# Tuning a nanobody against a ferritin-like protein

The target is a ferritin-like domain-containing protein from a Myxococcales bacterium: MALFSSLKQVWHDELASHPDTHAWVLSLYRAGEFHPQTVDDYFPTAAADDPELRERLRAHRADEARHVALYDHAIAKLGQETETFTGADVFNCVIRSETPVDLATGRLDSPDGRAERVAHFLAHAHFLESRVARSLELHLEASTRARRSHVAKVVASVYADELKHVSYTLEGVRHLLPRARAEAVLALHREGEARANLAFSARQVRHFLDRFGSRPSLPNRALFLAARSMMELAHEAL

The starting binder is a 112-residue nanobody (VHH): EVQLVESGGGLVQAGGSLRLSCVASGITIEDLFLAWYRQPPGNERDWVATIDGDWTKYADSVKGRFTVSRDNAKNTLYLQMNSLEPEDTATYYCWDMLNGIWGQGTLVTVSS

This is the structural model for those sequences.
Amino acid sequence: MALFSSLKQVWHDELASHPDTHAWVLSLYRAGEFHPQTVDDYFPTAAADDPELRERLRAHRADEARHVALYDHAIAKLGQETETFTGADVFNCVIRSETPVDLATGRLDSPDGRAERVAHFLAHAHFLESRVARSLELHLEASTRARRSHVAKVVASVYADELKHVSYTLEGVRHLLPRARAEAVLALHREGEARANLAFSARQVRHFLDRFGSRPSLPNRALFLAARSMMELAHEAL
Amino acid sequence: EVQLVESGGGLVQAGGSLRLSCVASGITIEDLFLAWYRQPPGNERDWVATIDGDWTKYADSVKGRFTVSRDNAKNTLYLQMNSLEPEDTATYYCWDMLNGIWGQGTLVTVSS
Repeated sequence: MALFSSLKQVWHDELASHPDTHAWVLSLYRAGEFHPQTVDDYFPTAAADDPELRERLRAHRADEARHVALYDHAIAKLGQETETFTGADVFNCVIRSETPVDLATGRLDSPDGRAERVAHFLAHAHFLESRVARSLELHLEASTRARRSHVAKVVASVYADELKHVSYTLEGVRHLLPRARAEAVLALHREGEARANLAFSARQVRHFLDRFGSRPSLPNRALFLAARSMMELAHEAL
Repeated sequence: EVQLVESGGGLVQAGGSLRLSCVASGITIEDLFLAWYRQPPGNERDWVATIDGDWTKYADSVKGRFTVSRDNAKNTLYLQMNSLEPEDTATYYCWDMLNGIWGQGTLVTVSS
């Protein structure tokens, strides 16, 4: 527990240590905010019967578009160019590939079907953004230690919004569905996110070492290789 | 309670100049990421310029003609627009990027 927490902070400190590695990880964070803008009905606003929930979904999508602009700004101020990612380099995509539910199967012609469709989205978003919030907390500290105040204020703003999203999404699932069903949907998406986190994190550590492997000290490089291998083994065991 | 209020829009002939203001209340602009966007009639909002401290960035279409600046004492963001063209006709908005707050907009019309 404490060893893995210390390793995650070492990882974020390494990511923030140079402008190019910093821009790379900010581009990865950006990709998760940008991807929903490219997918029809990613936010299932039309299926939300409650006008207040519909407005929260719209506001959430608008927050993600704004976060894209904030990350682009932070990267430009580092003197770097935004890198774009697709497929397995987009955490949202990996989560959906690891979660055995067709989010398009919600029946829009009935209230119960619409509620199921929206609840599956909210559960997906809840665990995705819970993970991102934990990462951003560590990254905020790393950016502060690196004396990158412009990145730190962007990360702090995004982190605060992620916490609001984490809260309303959980409440939404529990409001839309009966208790037993709500917990089943939450468990499904929790497990999918956990599998995706292992696969995605191992992949990004591999890419970092391939591109920036001369940056970390030899002990830190060894730690990152070990962590990658452990995540790969843990993912295979699931 | 945070508000951004744009002003200074109007009708101007091509080649002319105009200065827009965006007055903030309920928040201090000094540490904000602030931007100007514009929405041409019948089109989506387009980014114009961003300011963060002394750092500025401009869209290619306005470089060399527009200047963003601020006066921290007046809590005001400015957009100086020179060598205006009919294509600059739009409603101009200021945006507090960190808090996600837009102003109400000010219309600029550039006649030929």

Residues are numbered sequentially along each chain, without an antibody numbering scheme. All structures and binding outcomes here are computed, not measured.

The site is helical and combines two stretches of the target, one from R66 to K77 and the other from H150 to S157. It is rich in basic residues and histidines, with small hydrophobic patches at A69, L70, A76 and V154. The nanobody initially meets it with D31 and F33 in CDR1, D52 and W55 in CDR2, and W95, M97 and L98 in CDR3. Each step mutates the baseline, the best design so far, and is compared with it.

## Step 1: W55Y + N99Q

Swap in W55Y + N99Q and the nanobody ends up a far weaker predicted binder. In the baseline, W55 rests against the target's H73, A76 and K77, while N99 in CDR3 only grazes target R66. The variant has no reliable modelled pose, and neither mutation can be singled out. Both are dropped.

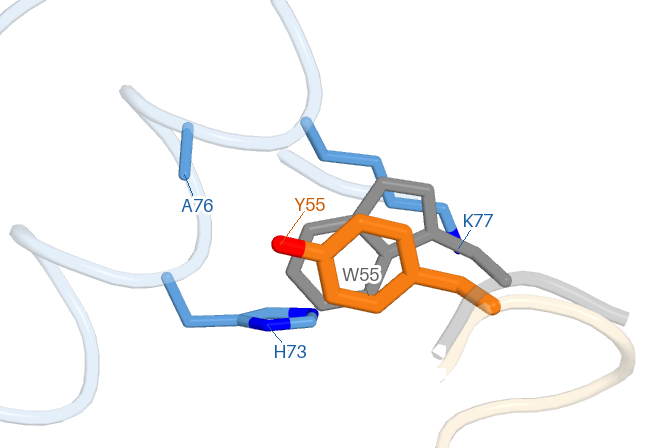
Close-up of W55Y near target H73, A76 and K77, with the old side chain in gray, the new one in orange and target residues in blue. Here and below, any dashes link polar atoms that lie close in one sampled model; only those that persist from model to model count as bonds in the text.

## Step 2: L98N

The L98N variant is predicted to bind the target worse. L98 links both stretches of the site: its backbone hydrogen-bonds to target R66 and S157, and it packs against target K153. Asparagine retains only a hydrogen bond to S157. A polar amide seems a poor substitute for leucine beside the lysine's hydrocarbon stem, and L98 stays.

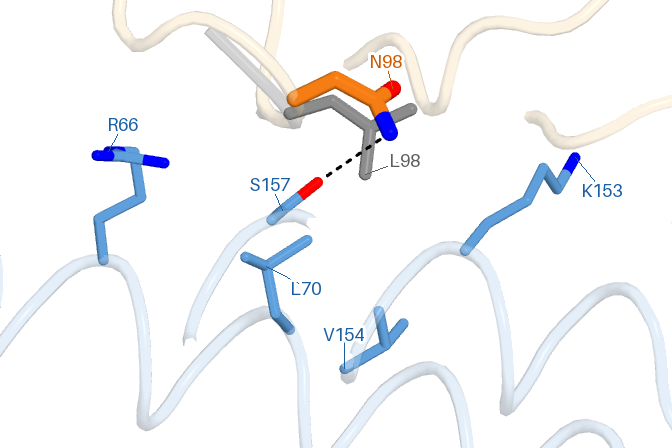
Close-up of L98N with target R66, L70, K153, V154 and S157.

## Step 3: L98R

Carrying L98R, the binder forms a predicted interaction far weaker than the baseline's. No dependable pose emerges to compare with leucine's contacts. Arginine is long and would bring a positive charge close to the target's R66 and K153, so crowding and repulsion are both plausible. The mutation is discarded.

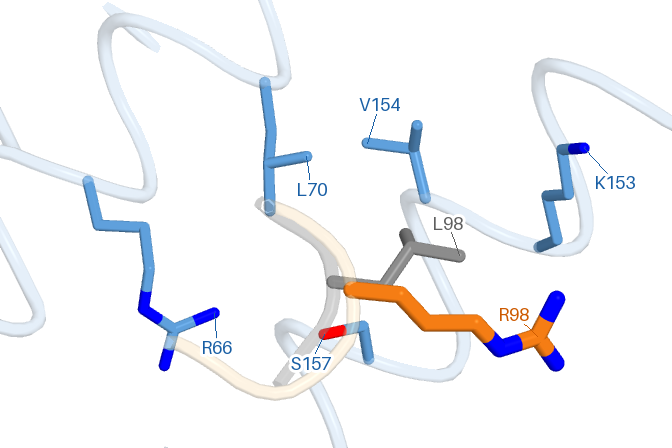
Close-up of L98R, laid onto the baseline's pose, with target R66, L70, K153, V154 and S157.

## Step 4: N99H

Think of N99H as a predicted upgrade to binding. Histidine, like asparagine, only brushes target R66, so its own contacts do not explain the gain. The changes appear around target H73: the binder's W47 and T50 now pack against it, and T50 hydrogen-bonds to it, while D52 gives up both kinds of contact there. The benefit may come from a small shift in how the nanobody sits. N99H joins the baseline.

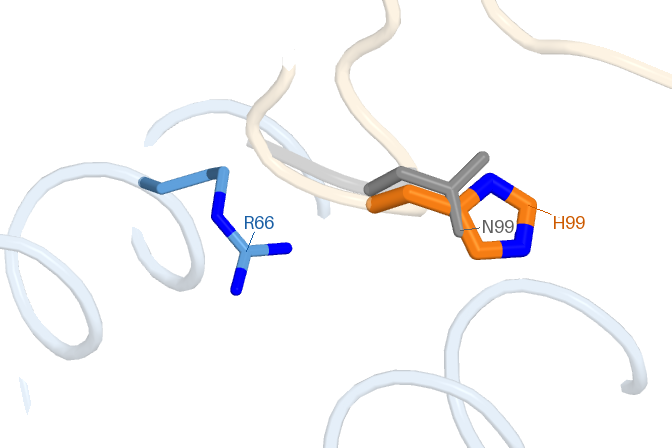
Close-up of N99H with target R66.

## Step 5: L98F

The L98F variant is expected to bind far less avidly than the baseline. Phenylalanine keeps the backbone hydrogen bond to target R66 and the packing on K153, and adds contact with L70, while binder W95 reaches target A69. However, the backbone bond to target S157 disappears. The bulkier ring may push the loop out of position, at a cost that extra packing cannot repay. L98 is retained.

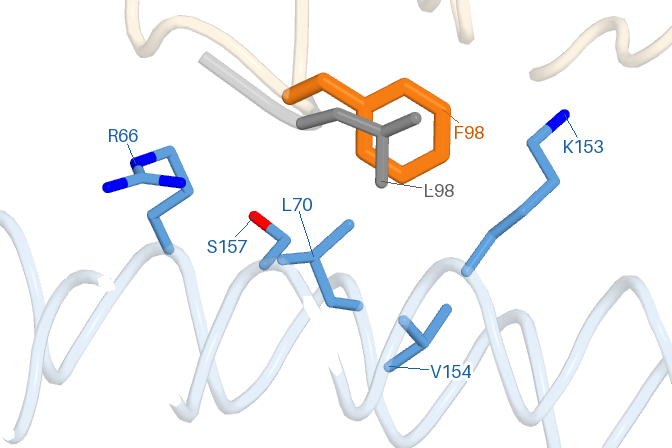
Close-up of L98F with target R66, L70, K153, V154 and S157.

## Step 6: L98Y

With L98Y, the binder is expected to grip the target far worse. The modelled pose is too uncertain to read contacts from. Together with phenylalanine and arginine, tyrosine suggests that this spot has little room for anything larger than leucine. The baseline is unchanged.

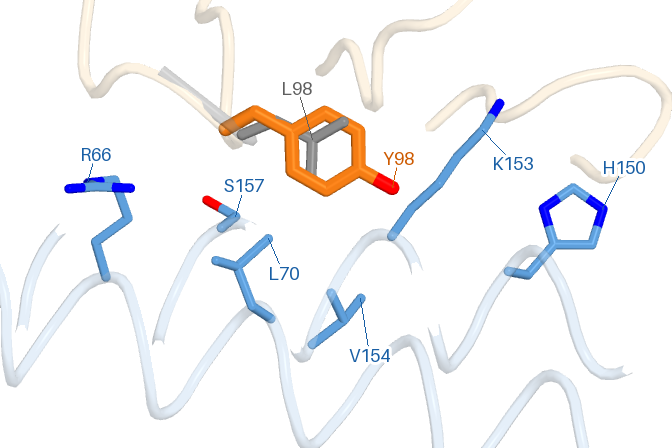
Close-up of L98Y with target R66, L70, H150, K153, V154 and S157.

## Step 7: W95Y

Swap in W95Y and predicted binding weakens. Both rings lie against target R66, but tryptophan's broader face may be the better partner for an arginine. The hydrogen bond from binder T50 to target H73 is also lost. W95 stays.

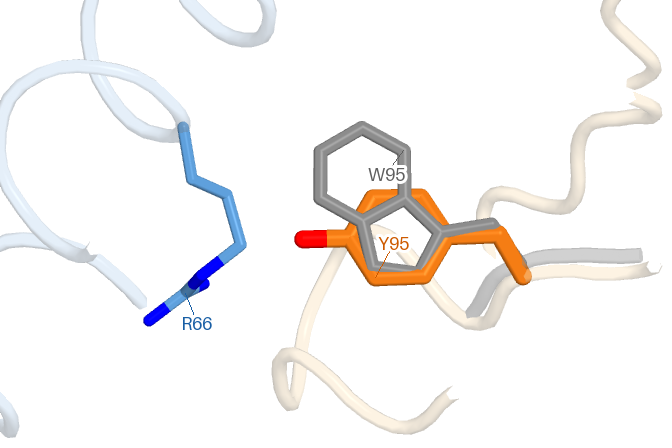
Close-up of W95Y with target R66.

## Step 8: M97E

The M97E variant is predicted to bind far worse. M97 hydrogen-bonds to target R66 through its backbone and lies across A69, L70 and H73. Glutamate keeps the backbone bond but packs only on L70. Binder D52 gains a hydrogen bond to target H150, while W47 loses its packing and T50 its hydrogen bond at target H73.

An acid might look attractive for a basic site, yet this one forms no salt bridge and sits on a largely nonpolar patch, where shedding water is likely to be costly. M97 is kept.

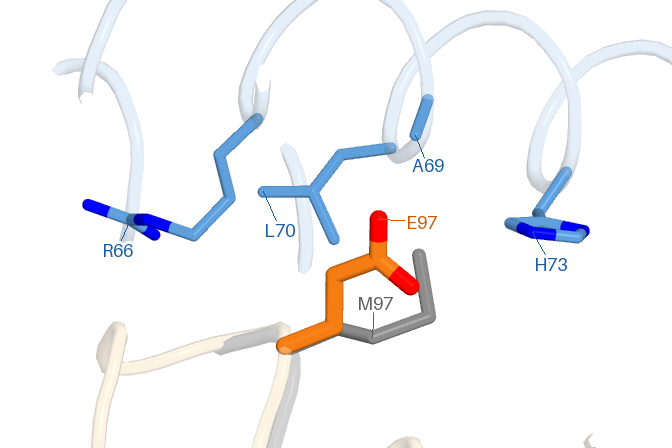
Close-up of M97E with target R66, A69, L70 and H73.

## Step 9: W55F

Carrying W55F, the binder forms a stronger predicted interaction than the baseline does. Phenylalanine covers the same target residues as tryptophan: H73, A76 and K77. Nearby, binder D52 recovers its hydrogen bond and packing with H73 and also packs on K77, though its salt bridge to target K153 lapses. The W47 packing and T50 hydrogen bond at H73 go too. The smaller ring may let CDR2 settle more comfortably against the helix. W55F is carried forward alongside N99H.

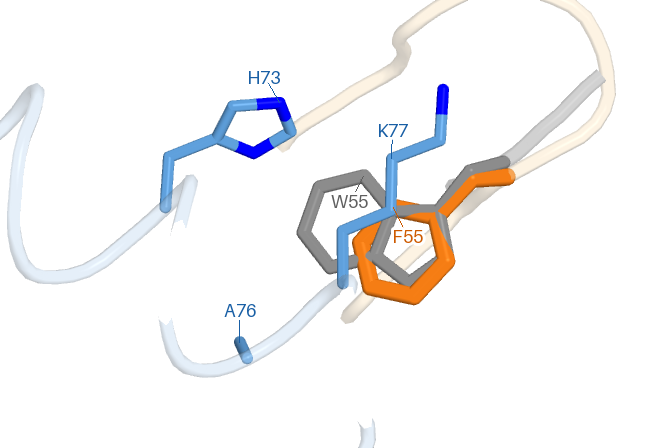
Close-up of W55F with target H73, A76 and K77.

## Step 10: L98F

Think of L98F, now on the updated baseline, as a large predicted downgrade to binding. This time no trustworthy pose replaces leucine's contacts with target R66, K153 and S157. The change in CDR2 does not appear to make room for a ring here, and leucine remains.

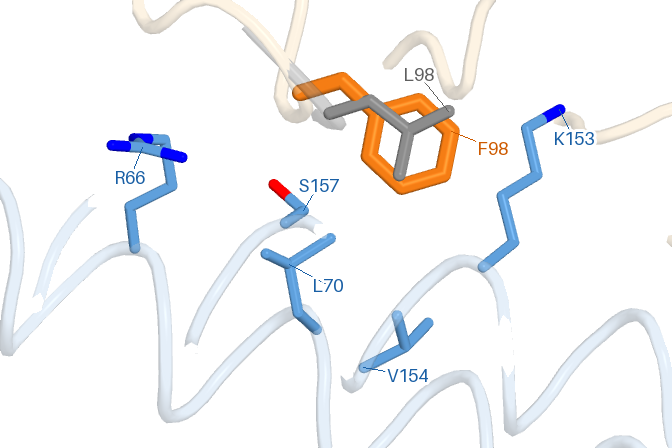
Close-up of L98F with target R66, L70, K153, V154 and S157.

## Step 11: F33I + K57R

The F33I + K57R variant is predicted to bind more avidly than the baseline. F33 contacts target H73, H150, K153 and V154, whereas isoleucine keeps only H73 and K153. In CDR2, K57 merely skims target A76, but arginine, with its flat guanidinium group, packs on both A76 and H73. Binder D52 regains its salt bridge to K153 and stops packing on K77.

The new arginine contacts, the restored salt bridge or a better fit at position 33 could each contribute, and the mutations are not tested separately. Both join the baseline.

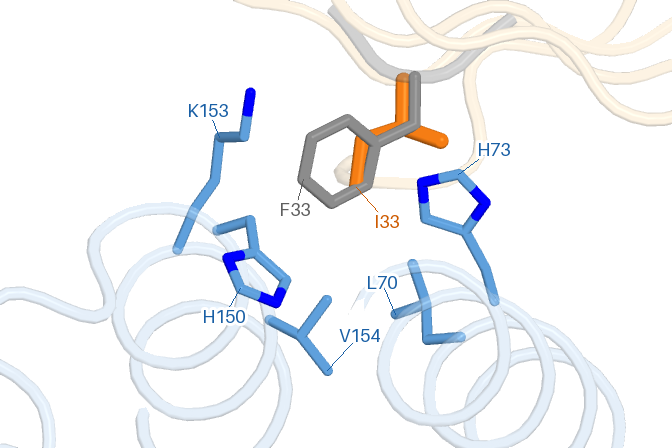
Close-up of F33I with target L70, H73, H150, K153 and V154.

## Step 12: D52Y

With D52Y, the binder is expected to grip the target far worse. D52 forms salt bridges with target K77 and K153, and both hydrogen-bonds to and packs against H73. Tyrosine removes the charge and adds bulk, and the variant has no credible modelled pose. A small acid appears well suited to the space between these lysines, and D52 stays.

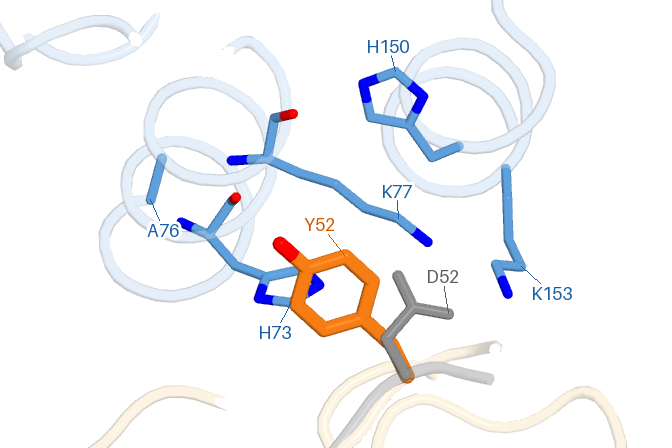
Close-up of D52Y, laid onto the baseline's pose, with target H73, A76, K77, H150 and K153.

## Step 13: I33Y + F55Y

Swap in I33Y + F55Y and the nanobody ends up a weaker predicted binder. Y33 keeps isoleucine's contacts, extends to target H150 and V154, and hydrogen-bonds to the H150 backbone. Y55 packs on target H73 and K77, as F55 does, and hydrogen-bonds to the A76 backbone. Binder D52 packs on K77 again but loses its salt bridge to K153.

Added hydrogen bonds need not help, since each hydroxyl must first give up water. The lost salt bridge may matter too, although step 9 improves despite the same loss. Neither tyrosine can be blamed alone, and both are dropped.

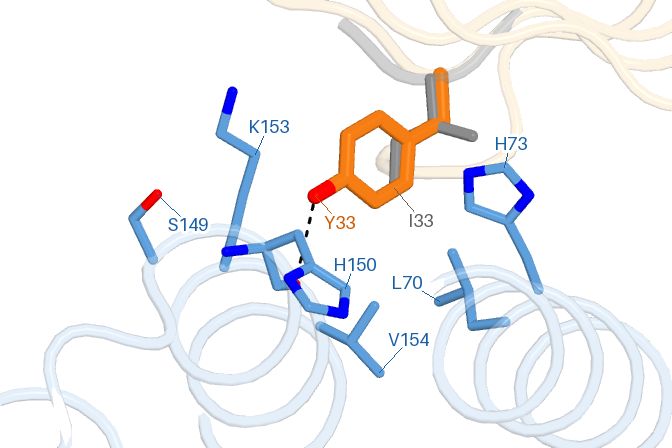
Close-up of I33Y with target L70, H73, S149, H150, K153 and V154.

## Step 14: G53D

The G53D variant is predicted to bind about as well as the baseline. G53 in CDR2 has no stable contact with the target, and aspartate only just reaches target K77, while binder D52 gains packing on that lysine. The added charge seems too peripheral to matter, and it is not adopted.

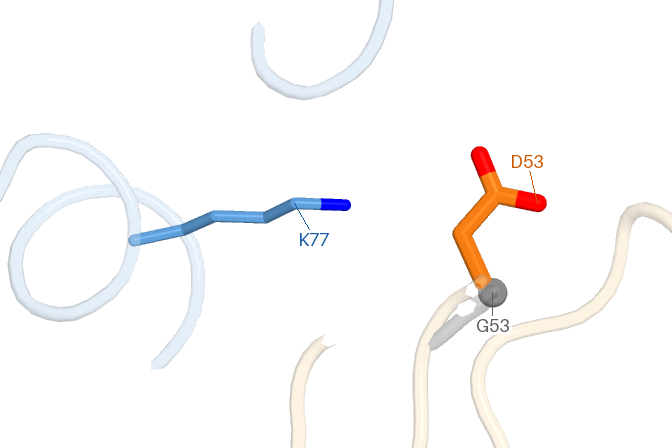
Close-up of G53D with target K77.

## What this target wants from a binder

The best design carries F33I + W55F + K57R + N99H: EVQLVESGGGLVQAGGSLRLSCVASGITIEDLILAWYRQPPGNERDWVATIDGDFTRYADSVKGRFTVSRDNAKNTLYLQMNSLEPEDTATYYCWDMLHGIWGQGTLVTVSS

It is predicted to bind far better than the starting nanobody, with a confidently modelled interface.

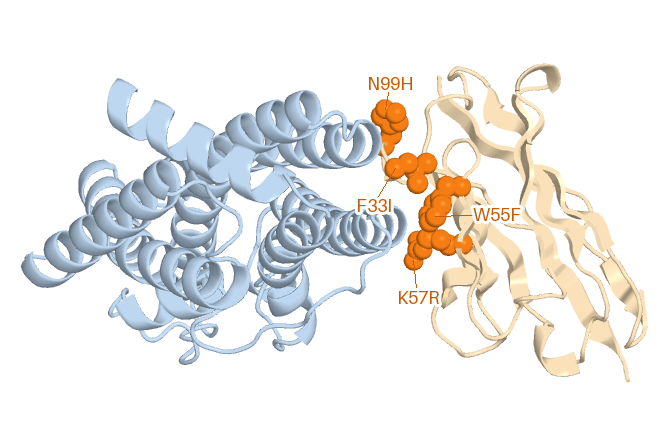
The whole final complex, with the target in pale blue, the binder in pale orange and side chains that differ from the start as orange spheres.

The predictions favor preserving the CDR3 core: a broad aromatic at W95 against target R66 and A69, an uncharged, flexible M97 over A69 and L70, and leucine at 98 against K153. The backbone there anchors the loop to target R66 and S157. Histidine is preferred to asparagine at 99, apparently through an indirect effect.

Around target H73, they favor close packing by the binder's I33, T50, F55 and R57, with phenylalanine preferred to tryptophan at 55. I33 and R57 are supported only as a pair. D52 supplies the small acid that bridges target K77 and K153, and the backbone of binder D31 also holds K153.

The predictions argue against large or polar replacements at 98, an acid at 97, tyrosine at 52 or 95, and paired tyrosines at 33 and 55. On this basic site, a negative charge seems useful where it directly meets the lysines, and extra contacts alone do not guarantee better predicted binding.